Biochemist: The target is RsmD, a 16S rRNA (guanine(966)-N(2))-methyltransferase from Flavobacteriales, with this sequence: MRIISGSLKGKRITAPTNLPVRPTTDFAKEALFNILNNQWYFDEITVLDLFSGIGSISLEFASRGAKKVTSVDSFTGCIKFLDETAKKLELDNIINTQKADAIKYVAKKAIKGYDIVFADPPYDLSAEDYEKLLNGILENEWLEEGGNFVLEHPDSIKFENHPRFVQHKKYGNVHFSFFE

The starting design is a 74-residue minibinder: MSEVERLFARLARLVRELQDSGNDPARQAALIAQAQEVLAELLARAPGDKEYRREIKKYARIVRFLERKAEEQQ

Modelled complex:
């Protein structure tokens, strides 16, 4: 993966080949962060990255100066890789890793909301599990008032009729739906 | 239209004007000050409604973002 902007701009990070990751394309990641950069100063925000994988999104937020990034993934290898990578890059005071199932994680009441919540679940997630994820984030106070939840999803599911839905963006086969 | 609804409508108008202001520091400063006054009025009315609080916080964040952006252009 490649860091697009910030203190680590242009840095390439190679994950072990045995990790089960689906990389967001550099095109889609750049498009997402262009949207966010027009709405947020990153040094003022806290971020929750659900289904973080090897941390492409988490590391991008941290490189752009996010105050705190909490990275949640159920796969031990991914969490270990991200934790070690953050330490090597001196971002371990920003990135906090949690080994957990993201849907179960947000099914609990949050202690504190985040300014930005990002989720990139596996594309084979059921419609029921998408609903559990949305309800957990939006109803258990994981999203700070005035914040944004960004969901990456395939074309096969739509969210335009959700009462908290704001907008949808498509970049190739990658979809982002925004909620507030 | 209720007073709270009028204040939100005015705030939305001020934000649109601020977004469209270009690099005009005097106009930006005037629009920011007016938006901050409307936000203070909304906060003083202190509606307990969860939807109101979310909407006020949304506009407060937008105004703060636009204020900082204007300062960086100077």

How does it sit on the target?

Structural biologist: All the structures and binding effects we discuss are computed, not measured. The binder lays its third helix across a largely aromatic and acidic patch. In the middle, binder F65 rests on target N38, Q39, W40 and Y41, while binder R61 hydrogen-bonds to the target backbone. On one side, binder R53, K57 and K58 meet target E145 and E180. On the other, binder R68, K69 and E72 gather around target Y41.

Biochemist: Taking that as the template, what does F65Y/R68K do?

Structural biologist: It is predicted to be very damaging. The model can no longer place the binder reliably, so the new contacts are unknown. Tyrosine's hydroxyl may crowd the surface beneath F65, and lysine may not reproduce R68's salt bridges to target D43 and E44.

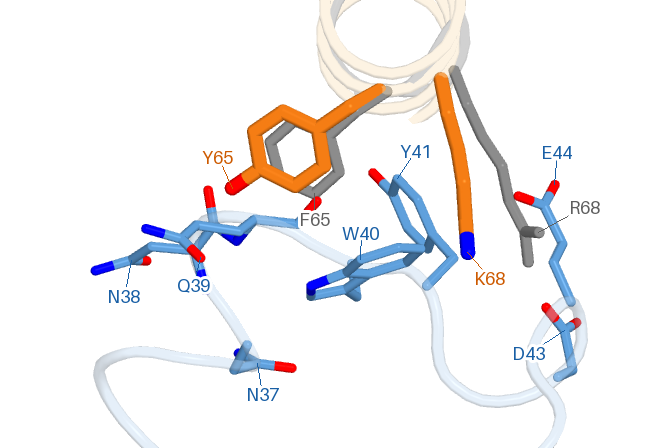
F65Y/R68K overlaid on the template pose near target W40, Y41, D43 and E44, with old side chains gray, new ones orange and target residues blue. Only one of the repeated predictions is pictured each time, with dashes for its possible hydrogen bonds; only those that persist from model to model count as bonds in the text.

Biochemist: What about K57M/R68L?

Structural biologist: This variant is far less likely to bind, by the model, and has no dependable placement. In the template, K57 lies against target E145, and R68 pairs with target D43 and E44. Both swaps remove positive charge beside acidic residues, a plausible cause.

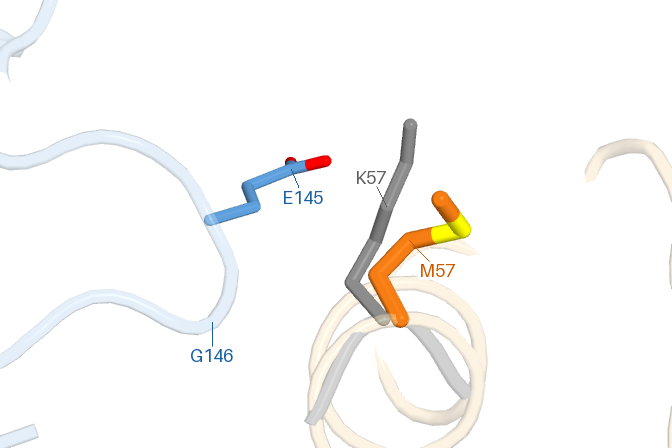
K57M on the template pose, beside target E145 and G146.

Biochemist: And aromatic rings, with R68Y/E72F?

Structural biologist: They are expected to reduce affinity sharply. Rings could in principle stack on target Y41, but no convincing complex emerges. The swaps give up R68's salt bridges and E72's hydrogen bond to Y41, which stacking apparently cannot replace.

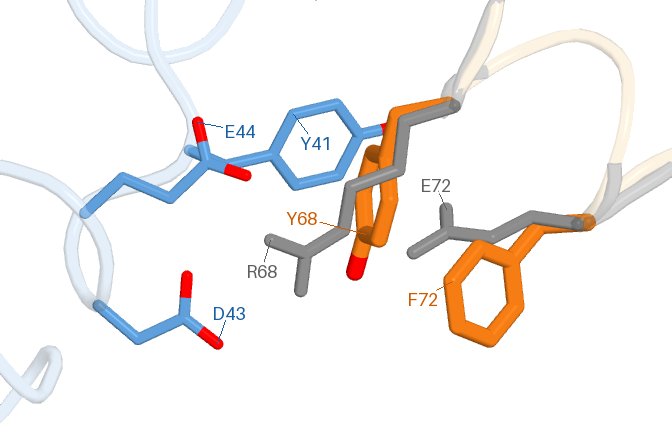
R68Y/E72F on the template pose, with target Y41, D43 and E44.

Biochemist: How does E71R/E72R fare?

Structural biologist: It is less likely to bind, by the model. Binder position 71 makes no lasting contact either way. R72 still leans on target Y41 but lacks E72's hydrogen bond, and farther off, binder R53 stops packing against target E145. Either loss could contribute.

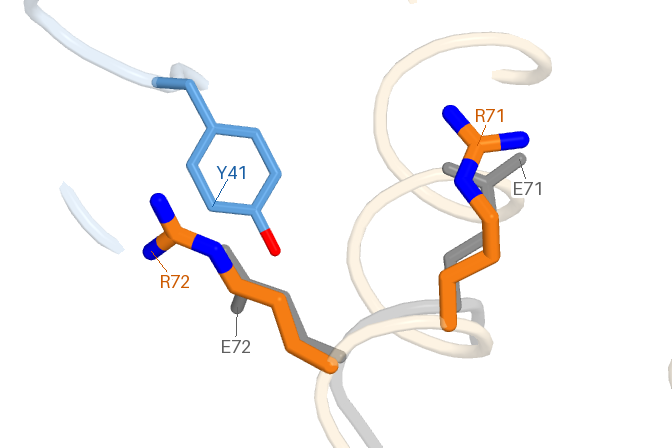
E71R/E72R, shown with target Y41.

Biochemist: What happens with R54Y/K69F?

Structural biologist: A large drop in affinity is expected, and the binding position becomes uncertain. R54 sits near target R164, a like charge, and K69 bonds to target Y41 through its backbone, which phenylalanine also has. The old contacts therefore offer little explanation.

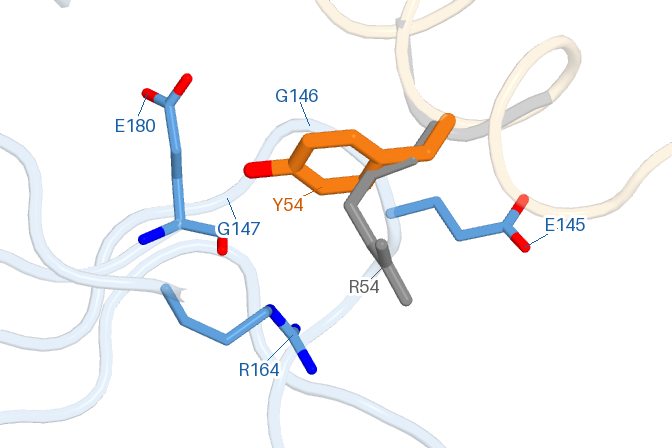
R54Y on the template pose, near target E145, R164 and E180.

Biochemist: And R53E/R54L?

Structural biologist: That pair is predicted to be severely damaging, leaving no well-defined complex. R53 forms a salt bridge with target E145, so glutamate there would set acid against acid. Leucine removes the like charge near target R164, but any benefit seems to be overwhelmed.

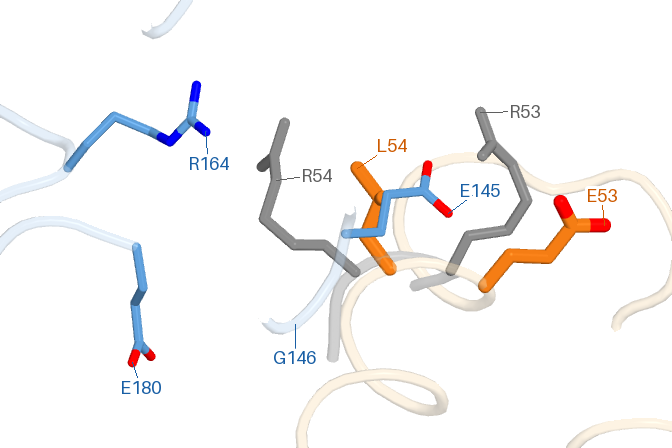
R53E/R54L on the template pose, near target E145 and R164.

Biochemist: What does F65L/E72F give?

Structural biologist: By the model, binding becomes much less likely, with no clear docking position. Leucine remains hydrophobic but lacks the broad ring that covers target N38 through Y41, while phenylalanine cannot make E72's hydrogen bond to Y41. Their effects can't be separated here.

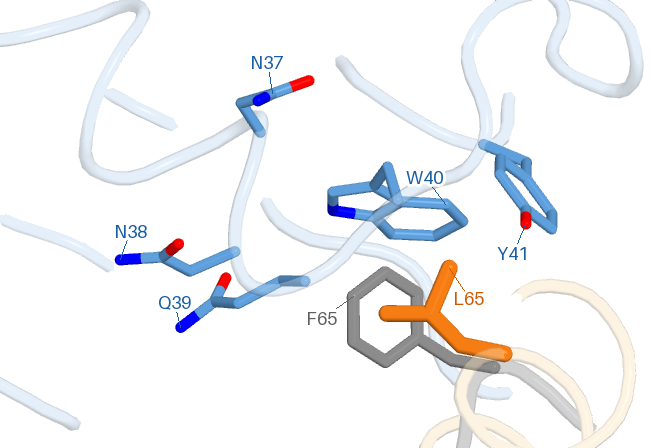
F65L beside target N38, Q39, W40 and Y41.

Biochemist: How about K58M/E72D?

Structural biologist: It is expected to reduce affinity greatly, although the binder still docks. M58 touches target E180 but loses lysine's salt bridge. The shorter D72 keeps the hydrogen bond to target Y41 but no longer packs against it. This suggests that charge, reach or both matter even when the partners stay the same.

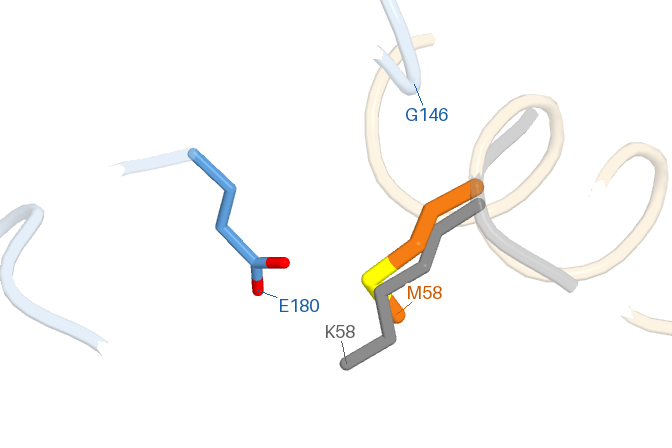
K58M with target G146 and E180.

Biochemist: And K57H/F65M?

Structural biologist: The prediction is strongly damaging, with the binder's placement unresolved. Histidine is shorter than K57 and mostly neutral, perhaps a poorer neighbor for target E145. Flexible methionine may also cover the surface around target W40 less well than F65's flat ring.

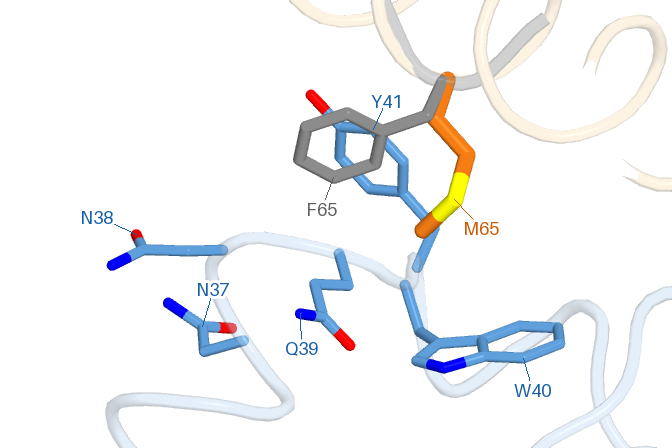
F65M on the template pose, against target N38 through Y41.

Biochemist: What do the tyrosines in R54Y/E72Y do?

Structural biologist: They make binding far less likely, by the model, which settles on no particular arrangement. Tyrosine may be too bulky to reproduce E72's hydrogen bond to target Y41, or may fit poorly near target R164. Both variants containing R54Y fare badly, but neither isolates it.

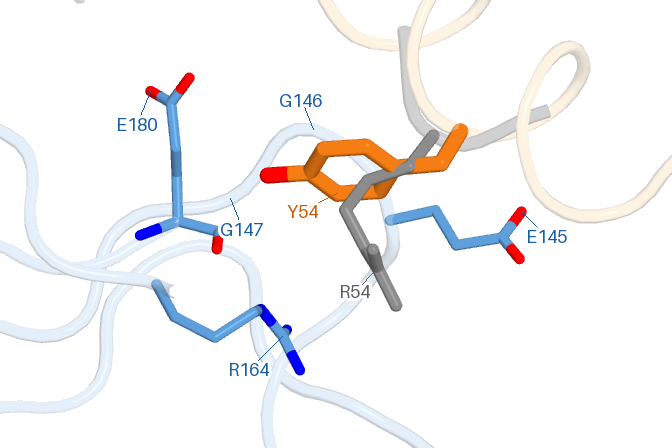
R54Y on the template pose, with target E145, G146 and R164.

Biochemist: What about F65H/R68Y?

Structural biologist: Affinity is expected to fall steeply, and no trustworthy contacts can be read. Histidine offers target N38 through Y41 a smaller, more polar ring than F65 does. Tyrosine lacks R68's charge for target D43 and E44. Aromatic character alone seems insufficient.

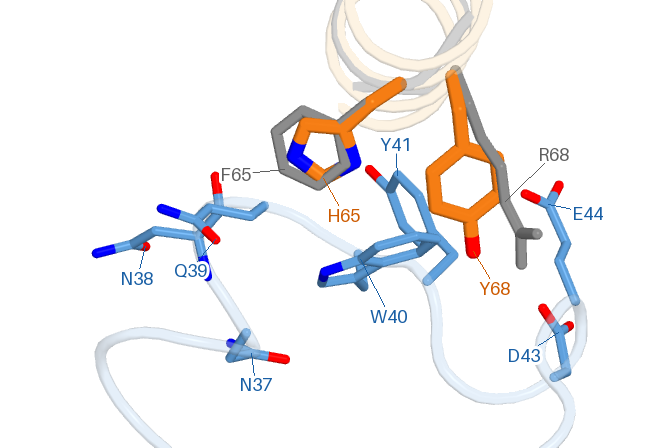
F65H/R68Y on the template pose, near target W40, Y41, D43 and E44.

Biochemist: How does G48E/E51A fare?

Structural biologist: It is predicted to be advantageous and becomes the template. Binder position 48 lies in a loop and 51 early in the third helix. Neither touches the target consistently, before or after, so contacts don't explain the gain. Alanine favors helices and might steady this one, but that is conjecture, and either swap could be responsible.

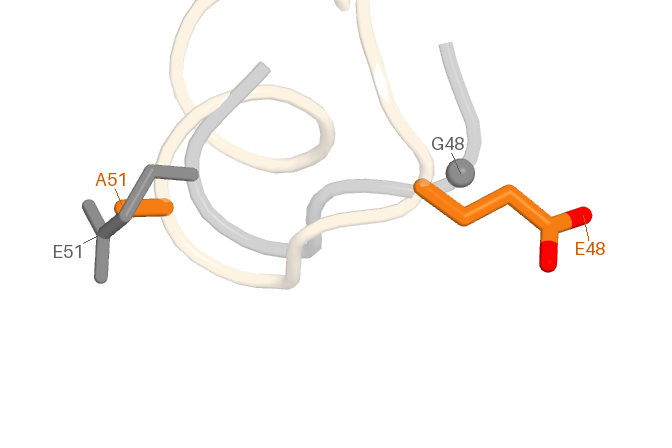
G48E/E51A, with no target residue close enough to draw.

Biochemist: On that template, what does K57N/E72V do?

Structural biologist: The variant is much less likely to bind, by the model, and cannot be positioned with confidence. Asparagine lacks K57's reach and charge beside target E145. Valine cannot supply E72's hydrogen bond to target Y41. Both are also relatively poor helix formers, which may add to the cost.

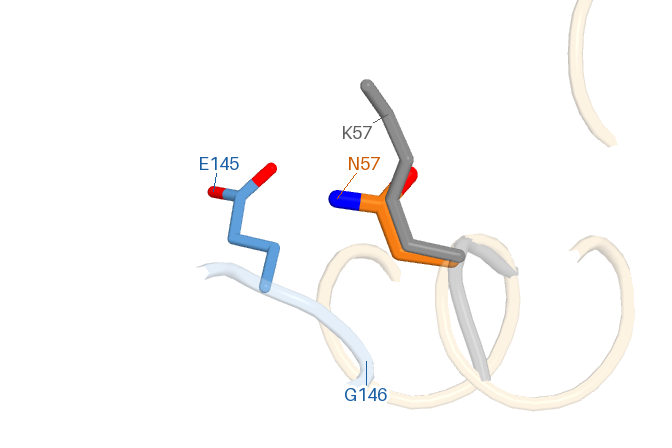
K57N on the template pose, beside target E145 and G146.

Biochemist: And I62L/L66H?

Structural biologist: These swaps are expected to enhance affinity, and both join the template. They lie in the third helix, where I62 has no steady partner but L62 packs against target Q39. Leucine branches farther from the backbone, which may help it reach. Position 66 makes no stable target contact as leucine or histidine. The new packing is a plausible explanation, though no variant separates the swaps.

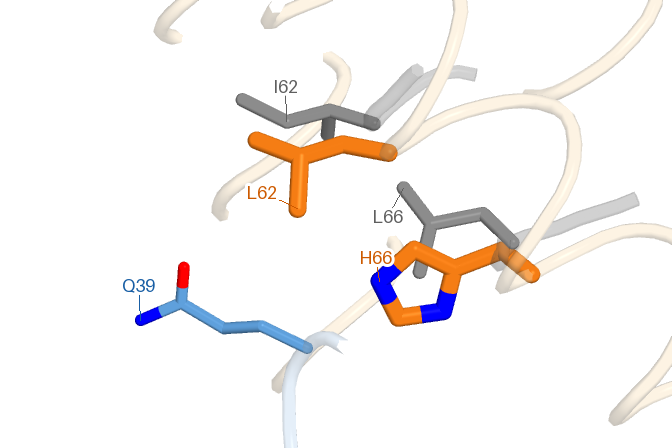
I62L/L66H, shown with target Q39.

Biochemist: What happens with R61M/E72R?

Structural biologist: It is predicted to be highly damaging, with no reliable bound arrangement. R61 lies against target W40 and hydrogen-bonds to the backbones of target Q39 and G146. Methionine could keep some packing but cannot donate those bonds. E72R may contribute too, since it lacks the bond to target Y41 in the earlier variant.

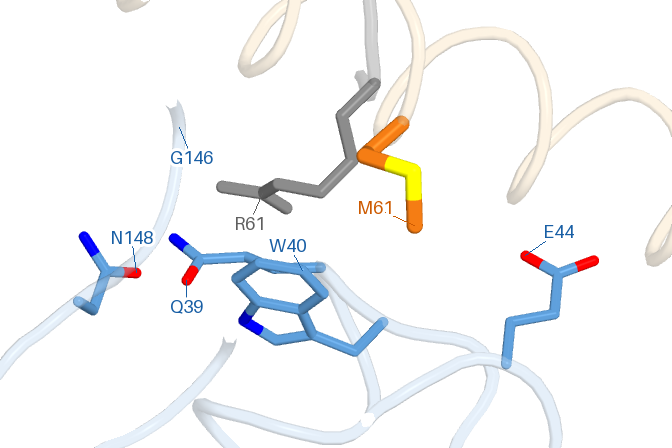
R61M among target Q39, W40, G146 and N148.

Biochemist: How about R61Y/R68W?

Structural biologist: By the model, this variant is far less likely to bind, and where it would sit is unclear. Bulky rings probably cannot mimic R61's bonding to the backbones of target Q39 and G146, or R68's pairing with target D43 and E44.

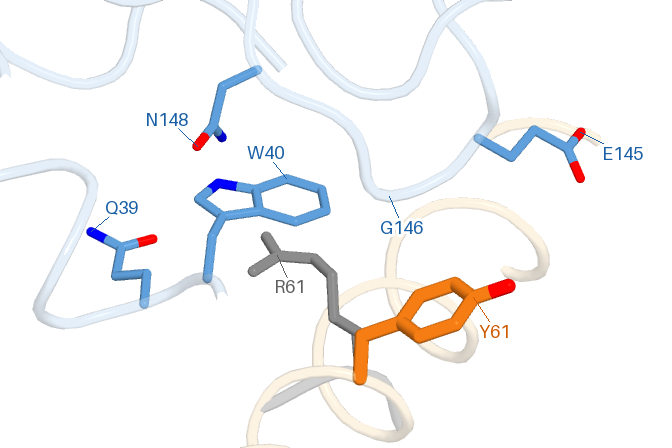
R61Y on the template pose, near target Q39, W40 and G146.

Biochemist: And R61L/L62S?

Structural biologist: A large reduction in affinity is expected, again without a settled complex. Leucine cannot make R61's hydrogen bonds to the target backbone, and serine is probably too small to preserve L62's contact with target Q39.

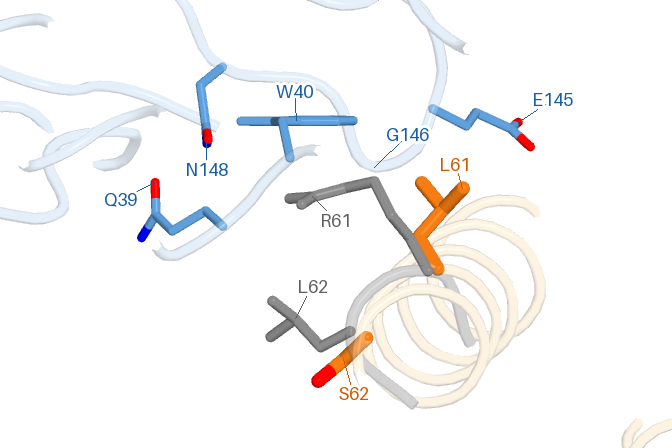
R61L/L62S with target Q39, W40 and G146.

Biochemist: Which design comes out best overall?

Structural biologist: The one carrying G48E/E51A/I62L/L66H, which by the model is far more likely to bind than the start and has a confidently predicted interface: MSEVERLFARLARLVRELQDSGNDPARQAALIAQAQEVLAELLARAPEDKAYRREIKKYARLVRFHERKAEEQQ

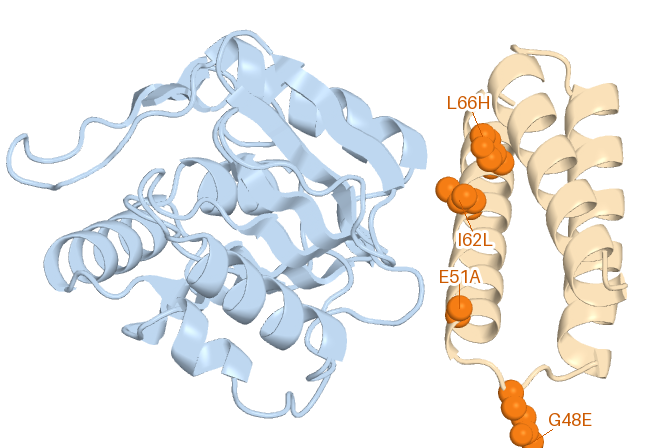
The whole final complex, with the target pale blue, the binder pale orange and side chains that differ from the start as orange spheres.

Biochemist: So what does this target want from a binder?

Structural biologist: The predictions favor a helix with phenylalanine at 65 covering target N38 through Y41, arginine at 61 reaching the backbones of target Q39 and G146, and leucine at 62 against target Q39. Around that center, they favor long, positive side chains facing the target's acids: binder R53 and K57 at E145, K58 at E180, and R68 at D43 and E44. Target Y41 takes a backbone hydrogen bond from binder K69 and suits glutamate at 72, which both bonds to it and packs against it.

The swaps come in pairs, so individual preferences are inferences. Still, the predictions argue against trading those charged residues for hydrophobic or aromatic ones, or replacing F65 even with something similar. They favor keeping the established contacts and refining positions at or beyond the edge of the interface.